The target is the cytotoxic translational repressor RelE of a Rickettsia toxin-antitoxin system.

Target sequence: MKEIILEKRIIKILDRYPENHQRKIKNKILALINNSVTNGSKLLVGYHDFYRCDIGEYRIIYCFNETTIYVILVGKGNDSEGYKLLKNIF

Starting antibody Fv, numbered sequentially along each chain: VH: QVQLVQSGAEVKKPGASVKVSCKASGYGFLMSAFHWVRQAPGQGLEWMGRIDFLYDEIKYAPRLQDRVTMTRDTSTSTVYMELSSLRSEDTAVYYCARGLPRAIDYWGQGTTVTVSS VL: DVVMTQSPLSLPVTLGQPASISCKSSQSVVFRQGKNRLNWFQQRPGQSPRRLIYEASNRASGVPDRFSGSGSGTDFTLKISRVEAEDVGVYYCMQNLQVPDTFGQGTRLEIK

Modelled complex:
């Protein structure tokens, strides 16, 4: 069973969202343990090894290996601040 | 700032039950694990179990699993530990502790439970 | 259960001198990718424990750099490079690889 890595910054981002949205996002991340490339997962354009999946209005950027899921970013799909943060990471 | 505030001291007779609360503040309640650890007078630390919100699982120490129940109230960011069929050897300070899943970062102030006839 | 054995159990130290505490596990506490599921906690007199070291060698936030952890597998060491008066207390190692999580017996550090 894979381990999920959530850095403090991701947890703080999630904490700003409504509780029911936090639960939906959590459940989507948890599902990656059993199937890291879901039907809705896509390789992130311009980045090899990084995947995107969506839940409602949110996008989750992650990578993984045989043992671990790394959550890189969580943000709203239509949020220009989220895309700006993604560019700053890469 | 993560903070854990526990309920007050309890005095119980053998055979009774005790329920200790731990109210968490700060960020990340739904992504954390909460542990209960006890310390008998003059003794070391004994892990009792954890409730993990990220993985949606509860694990108990096998020695205690028949007597301990851990529950939660997410609306008040509170976790609970209930220990039944109390014995004098259950006299201890009971700590809640919190961290990222399976880890321990922060500790509550402790709750003294005294079991005497 | 994984048994954690600390030595010494009582450690009198002169102020300003180094201190070293050993922790040995009955089984390897190495997790995937070489991560050691081994932690060190400090409990000052009358206080709750506080985390010093996680994953054998990483200092927790706010812990002075005179504290360091080392070791792998089954053999681990906590070192204090220069003992200060505030370091008095009991030190515990803990493994969190296998349920139940288990602590060492504790090492009581005193100033002599």
């Amino acid at each position: 069973m894979k381990e999920i890595i959530l850095e403090k910054r991701i947890i703080k981002i999630l904490d700003r969202y409504p509780e029911n949205h936090q639960r939906k996002i959590k459940n989507k991340i948890l599902a990656l343990i059993n199937n890291s490339v879901t039907n809705g997962s896509k390789l992130l354009v311009g980045y090899h090894d990084f995947y995107r999946c969506d839940i409602g209005e949110y996008r989750i950027i992650y990578c993984f290996n045989e043992t671990t899921i790394y959550v890189i970013l969580v943000g709203k799909g239509n949020d220009s601040e989220g895309y700006k943060l993604l560019k700053n990471i890469f | 700032q993560v903070q854990l505030v526990q309920s007050g001291a309890e005095v119980k007779k053998p055979g009774a039950s005790v329920k200790v609360s731990c109210k968490a503040s700060g960020y990340g309640f739904l992504m954390s694990a909460f542990h209960w650890v006890r310390q008998a007078p003059g003794q070391g630390l004994e892990w009792m179990g954890r409730i993990d919100f990220l993985y949606d699982e509860i694990k108990y120490a096998p020695r205690l699993q028949d007597r301990v129940t851990m529950t939660r109230d997410t609306s008040t960011s509170t976790v609970y530990m209930e220990l039944s069929s109390l014995r004098s050897e259950d006299t201890a300070v009971y700590y809640c502790a919190r961290g990222l899943p399976r880890a321990i970062d922060y500790w509550g102030q402790g709750t003294t439970v005294t079991v005497s006839s | 259960d994984v048994v954690m054995t600390q030595s010494p159990l009582s450690l009198p130290v002169t102020l300003g001198q180094p201190a070293s505490i050993s922790c040995k596990s009955s089984q390897s506490v190495v997790f995937r990718q070489g991560k050691n599921r081994l932690n060190w906690f400090q409990q000052r007199p009358g206080q709750s424990p506080r985390r010093l070291i996680y994953e054998a060698s990483n200092r927790a936030s706010g812990v002075p750099d005179r504290f360091s952890g080392s070791g792998s597998g089954t053999d681990f060491t906590l070192k204090i490079s220069r003992v200060e008066a505030e370091d008095v207390g009991v030190y515990y190692c803990m493994q969190n690889l296998q349920v139940p999580d288990t602590f060492g017996q504790g090492t009581r550090l005193e100033i002599k």

All structures and binding outcomes here are computed predictions, not measurements.

The first step combines heavy-chain P101N with light-chain Q33N. Pro101 has no stable target contact, and Gln33 only grazes target Asn65 and Thr67. Carrying both swaps, the antibody is predicted to bind more strongly than the starting design, and it becomes the parent. Asn101 rests against target Ile5 and hydrogen-bonds to the Leu6 backbone, while Asn33 remains peripheral. The new bond, which proline's side chain cannot make, is a plausible cause, though neither swap is tested alone.

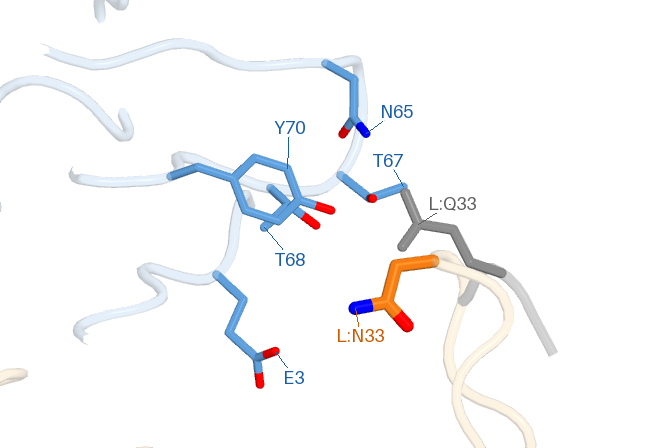
Light-chain Q33N near target Glu3, Asn65, Thr67 and Thr68, with the old side chain gray, the new one orange and target residues blue. Each close-up shows one of several predicted models, with close polar atoms joined by dashes; a bond that most other predictions lack is treated as absent in the text.

Heavy-chain L30T and L54P replace leucines that lie against target Glu19, Gln22 and Arg23, and against Ile4, Leu6 and Lys26, respectively. The change severely hurts predicted binding, and the parent stays. The variant cannot be placed reliably on the target, so its contacts are unknown. Lost hydrophobic surface or a loop distorted by proline could be responsible.

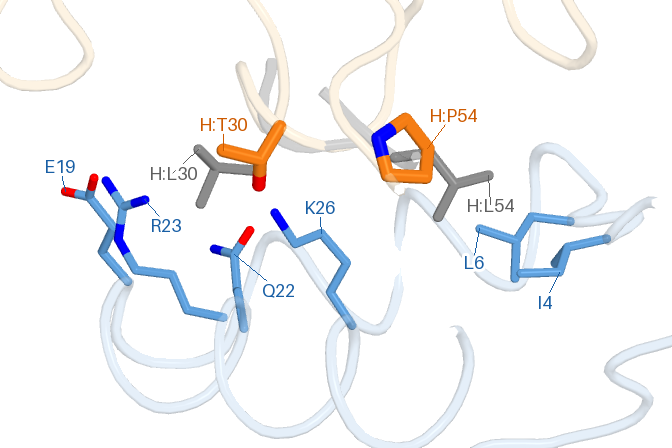
Heavy-chain L30T and L54P laid onto the parent's pose, with target Ile4, Leu6, Gln22 and Lys26.

The next step pairs heavy-chain Y27R with light-chain R32Q. Tyr27 touches target Ile11, Lys12 and Asp15; Arg32 meets target Thr67 and hydrogen-bonds to the Met1 backbone. The variant is expected to attach about as firmly as the parent and is not kept. Arg27 retains only the Asp15 contact and Gln32 only Thr67, suggesting that the lost contacts are dispensable or offset.

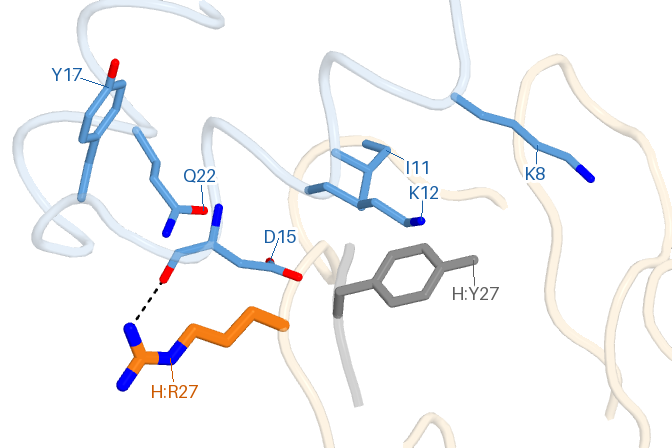
Heavy-chain Y27R beside target Ile11, Lys12 and Asp15.

Heavy-chain F53N alters a residue whose backbone hydrogen-bonds to target Lys26. With this swap, the antibody is modelled as a stronger binder and becomes the parent. Asn53 keeps that bond, while heavy-chain Tyr106 gains one to target Lys8. The contacts at position 53 itself do not explain the gain.

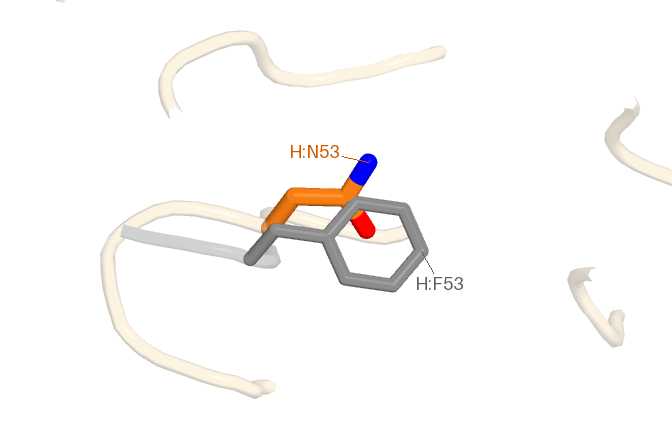
Heavy-chain F53N, with no target residue near enough to be drawn.

Heavy-chain G26H and Y106E follow. Gly26 skims target Asp15, and Tyr106 hydrogen-bonds to target Lys8. The change helps predicted binding, and both swaps carry forward. His26 stays marginal, whereas Glu106 and neighbouring heavy-chain Asp105 form salt bridges with Lys8. Charge pairing may account for the gain, although the swaps are not separated.

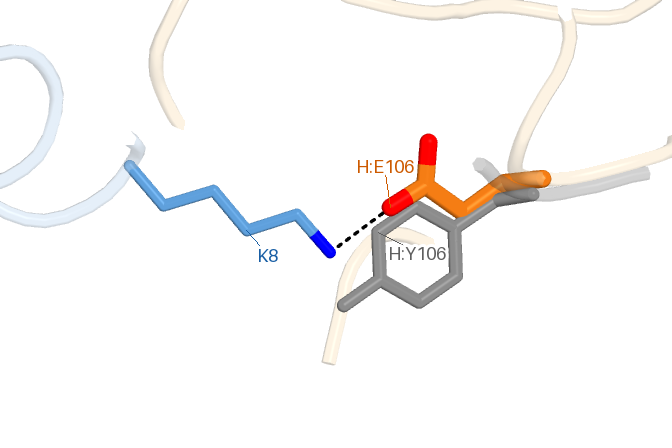
Heavy-chain Y106E beside target Lys8.

Heavy-chain L54I and N101G replace the leucine against target Ile4, Leu6 and Lys26 and the asparagine holding target Ile5 and the Leu6 backbone. The binder is expected to attach far less firmly, so the parent stands. Both new residues make only glancing contact, and the Lys8 salt bridges disappear. Isoleucine's earlier branching may fit poorly, and glycine has no side chain to bond with; either could contribute.

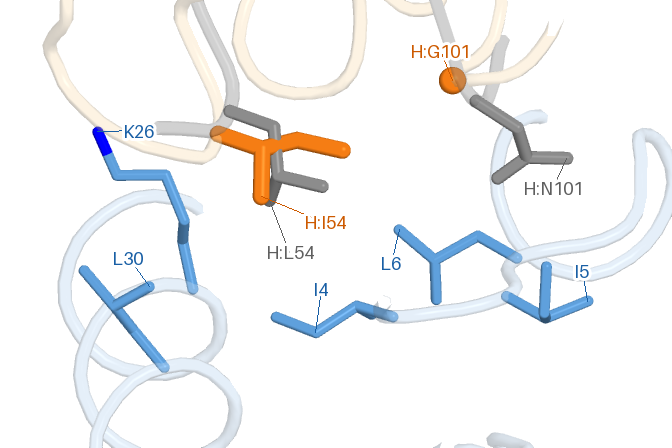
Heavy-chain L54I and N101G with target Ile4, Ile5, Leu6 and Lys26.

Heavy-chain Y27H changes the ring lying on target Ile11, Lys12 and Asp15. Predicted binding is little different from that of the parent, which is retained. His27 contacts only Asp15 but hydrogen-bonds to it, perhaps compensating for reduced packing. Heavy-chain Glu106 loses its salt bridge without evident cost.

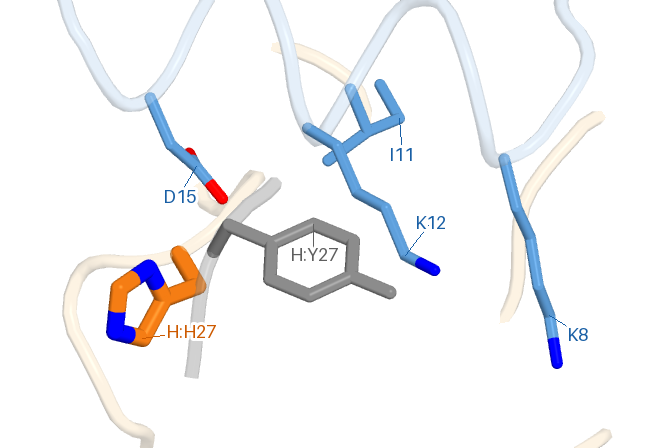
Heavy-chain Y27H with target Lys8, Ile11, Lys12 and Asp15.

Heavy-chain Y55W replaces a tyrosine that nestles against target Ile4, Leu30 and Ile33 and hydrogen-bonds to the Ile4 backbone. The swap greatly hurts computed binding and is dropped. Trp55 reaches the same hydrophobic residues but lacks the bond, and salt bridges to target Glu3 and Lys8 are lost elsewhere. Packing alone appears insufficient without the tyrosine hydroxyl.

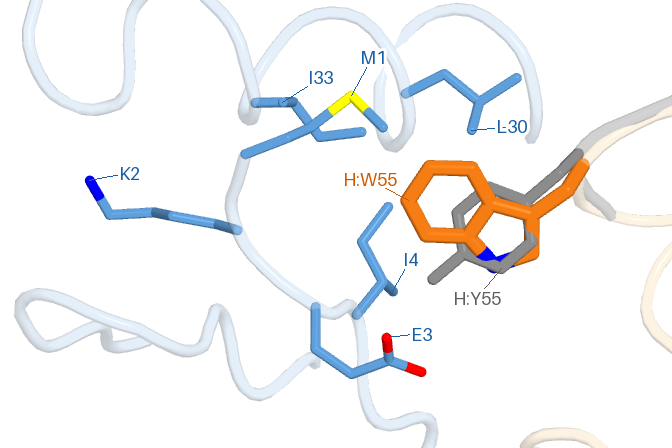
Heavy-chain Y55W with target Glu3, Ile4, Leu30 and Ile33.

Heavy-chain Y55L puts an aliphatic side chain in place of the same tyrosine. The binder is predicted to attach much less firmly, and Tyr55 stays. Leu55 loses the backbone bond and merely brushes target Leu30 and Ile33, consistent with a site needing both reach and a well-placed polar group.

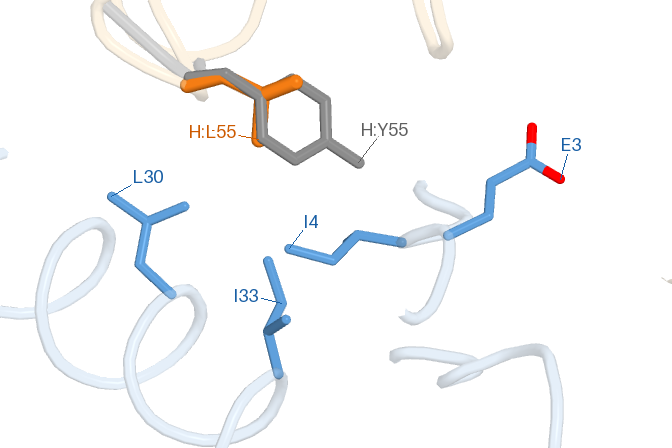
Heavy-chain Y55L with target Ile4, Leu30 and Ile33.

Heavy-chain L100I and N101S come next. Leu100 lies along target Glu7, Lys8 and Ile11, and Asn101 engages target Ile5 and Leu6. Carrying the pair, the antibody is a weaker binder in the prediction, and the parent remains. Ile100 keeps only Ile11, Ser101 makes no lasting contact, and the Lys8 salt bridges vanish. Serine, like glycine, may be too short here, but its share of the loss is unresolved.

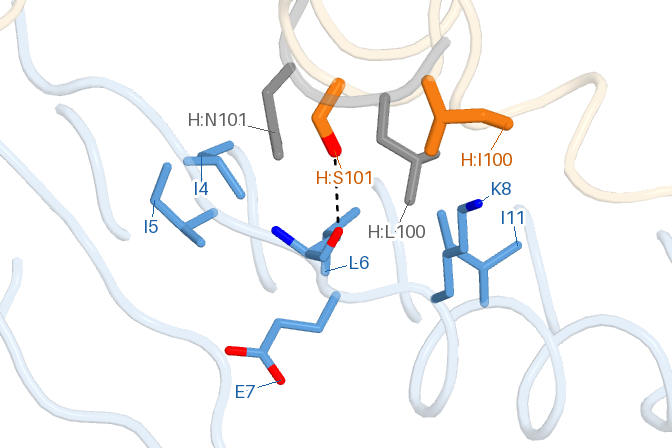
Heavy-chain L100I and N101S with target Ile5, Leu6, Glu7, Lys8 and Ile11.

Heavy-chain M31W replaces a methionine touching target Leu6, Ile11, Leu14 and Lys26. The swap helps modelled binding and joins the parent. Trp31 preserves those contacts, adds target Gln22, Ile25 and Ile29, and hydrogen-bonds to Gln22. The larger indole probably fills this mostly hydrophobic pocket more completely, with its NH available to the polar edge.

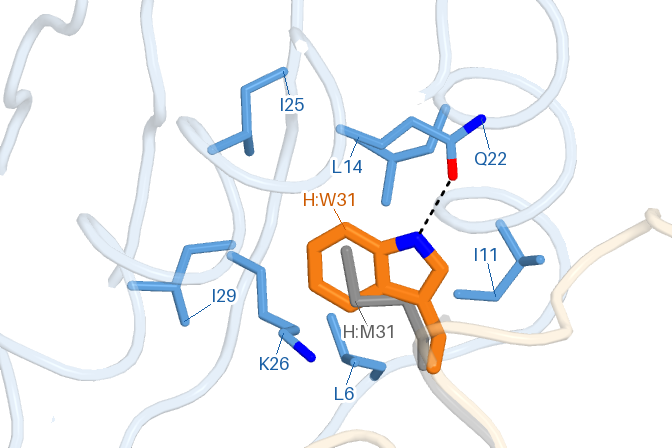
Heavy-chain M31W among target Leu6, Ile11, Leu14, Gln22, Ile25, Lys26 and Ile29.

Light-chain F31N and R32Y alter the phenylalanine on target Glu3 and the arginine contacting target Met1 and Thr67. The binder is expected to attach with similar firmness, and neither swap is adopted. Asn31 scarcely reaches Glu3, while Tyr32 reproduces the arginine's contacts. This edge of the interface seems tolerant.

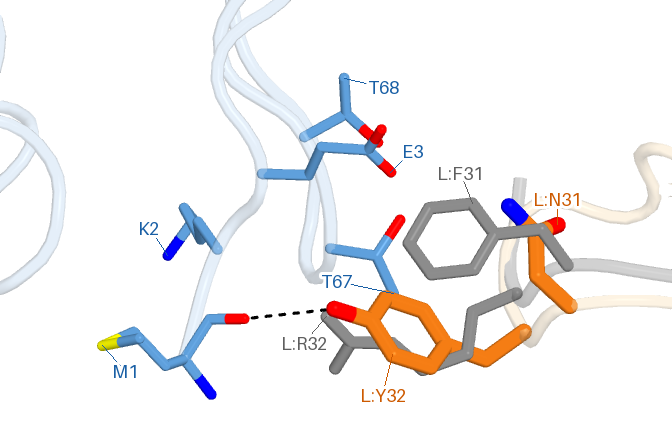
Light-chain F31N and R32Y with target Met1, Glu3 and Thr67.

Another step combines heavy-chain Y55R with light-chain R32Y, replacing residues bonded to the target backbone at Ile4 and Met1, respectively. The variant is predicted to be a far weaker binder and is set aside. Tyr32 again preserves its contacts, but Arg55 loses the bond and close packing. Since R32Y is tolerated in the preceding pair, the likelier cause is losing Tyr55, here to a charged group beside a hydrophobic patch.

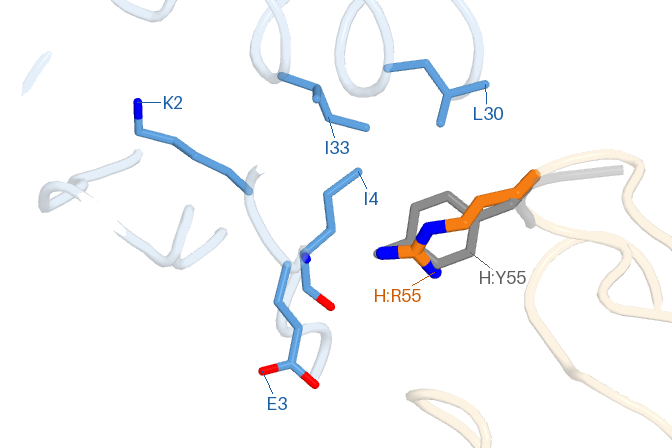
Heavy-chain Y55R with target Lys2, Glu3, Ile4, Leu30 and Ile33.

Heavy-chain H26G and light-chain F31Y replace a histidine grazing target Asp15 and Glu19 and the phenylalanine on target Glu3. The change is roughly neutral for predicted binding, leaving the parent in place. Both new residues touch the target only lightly, suggesting that neither position contributes much.

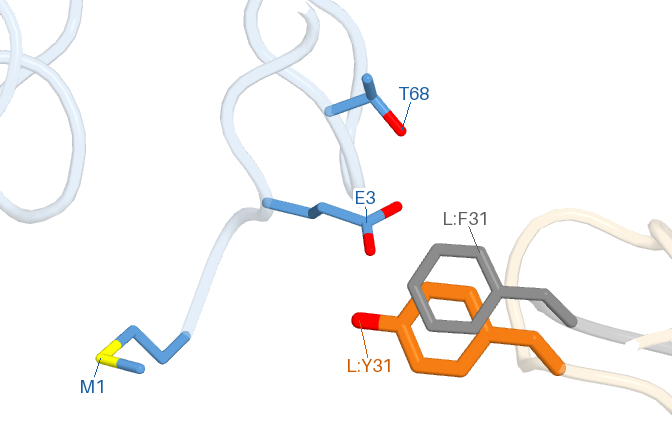
Light-chain F31Y near target Met1, Glu3 and Thr68.

Heavy-chain N53Y and D56E change residues that hold target Lys26 through a backbone hydrogen bond and a salt bridge, respectively. The binder is expected to attach less firmly, and the parent is kept. Both interactions persist, and Tyr53 adds a hydrogen bond to target Arg23. Heavy-chain Tyr55 loses its packing against target Leu30, but the contacts offer no clear explanation.

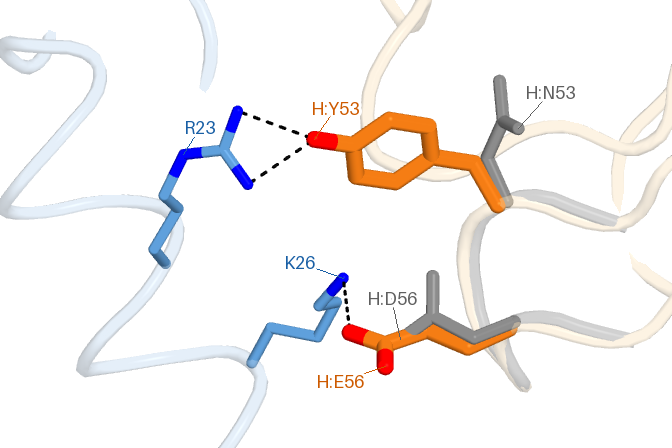
Heavy-chain N53Y and D56E with target Arg23 and Lys26.

The best design carries heavy-chain G26H, M31W, F53N, P101N and Y106E with light-chain Q33N. It is predicted to bind far better than the starting design, through a confidently modelled interface.

Its sequence: VH: QVQLVQSGAEVKKPGASVKVSCKASHYGFLWSAFHWVRQAPGQGLEWMGRIDNLYDEIKYAPRLQDRVTMTRDTSTSTVYMELSSLRSEDTAVYYCARGLNRAIDEWGQGTTVTVSS VL: DVVMTQSPLSLPVTLGQPASISCKSSQSVVFRNGKNRLNWFQQRPGQSPRRLIYEASNRASGVPDRFSGSGSGTDFTLKISRVEAEDVGVYYCMQNLQVPDTFGQGTRLEIK

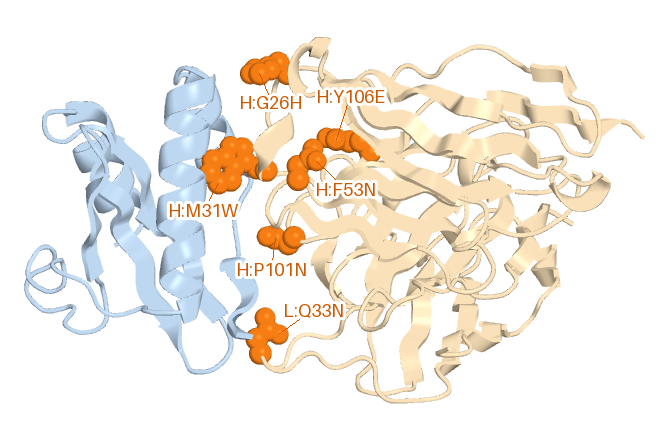
The final complex, with the target pale blue, the binder pale orange and side chains that differ from the start as orange spheres.

The predictions favor a heavy chain that covers the target's hydrophobic surface while hydrogen-bonding to its backbone. Single swaps give the clearest support to a large aromatic at heavy-chain 31, tyrosine at 55 for the target Ile4 backbone and adjoining patch, and asparagine over phenylalanine at 53. Paired swaps suggest keeping heavy-chain Leu54 and Leu100 for packing and Asn101 for the target Leu6 backbone. Acidic heavy-chain residues suit the target's lysines, with Asp56 at Lys26 and Asp105 and Glu106 near Lys8, although the Glu106 bridge is absent from the final model. Heavy-chain 26 and 27 and light-chain 31 and 32 tolerate the alternatives tried. The predictions disfavor replacing heavy-chain Tyr55 with tryptophan, leucine or arginine, as well as the heavy-chain pairs that reshape Leu54, shorten Asn101 or enlarge positions 53 and 56.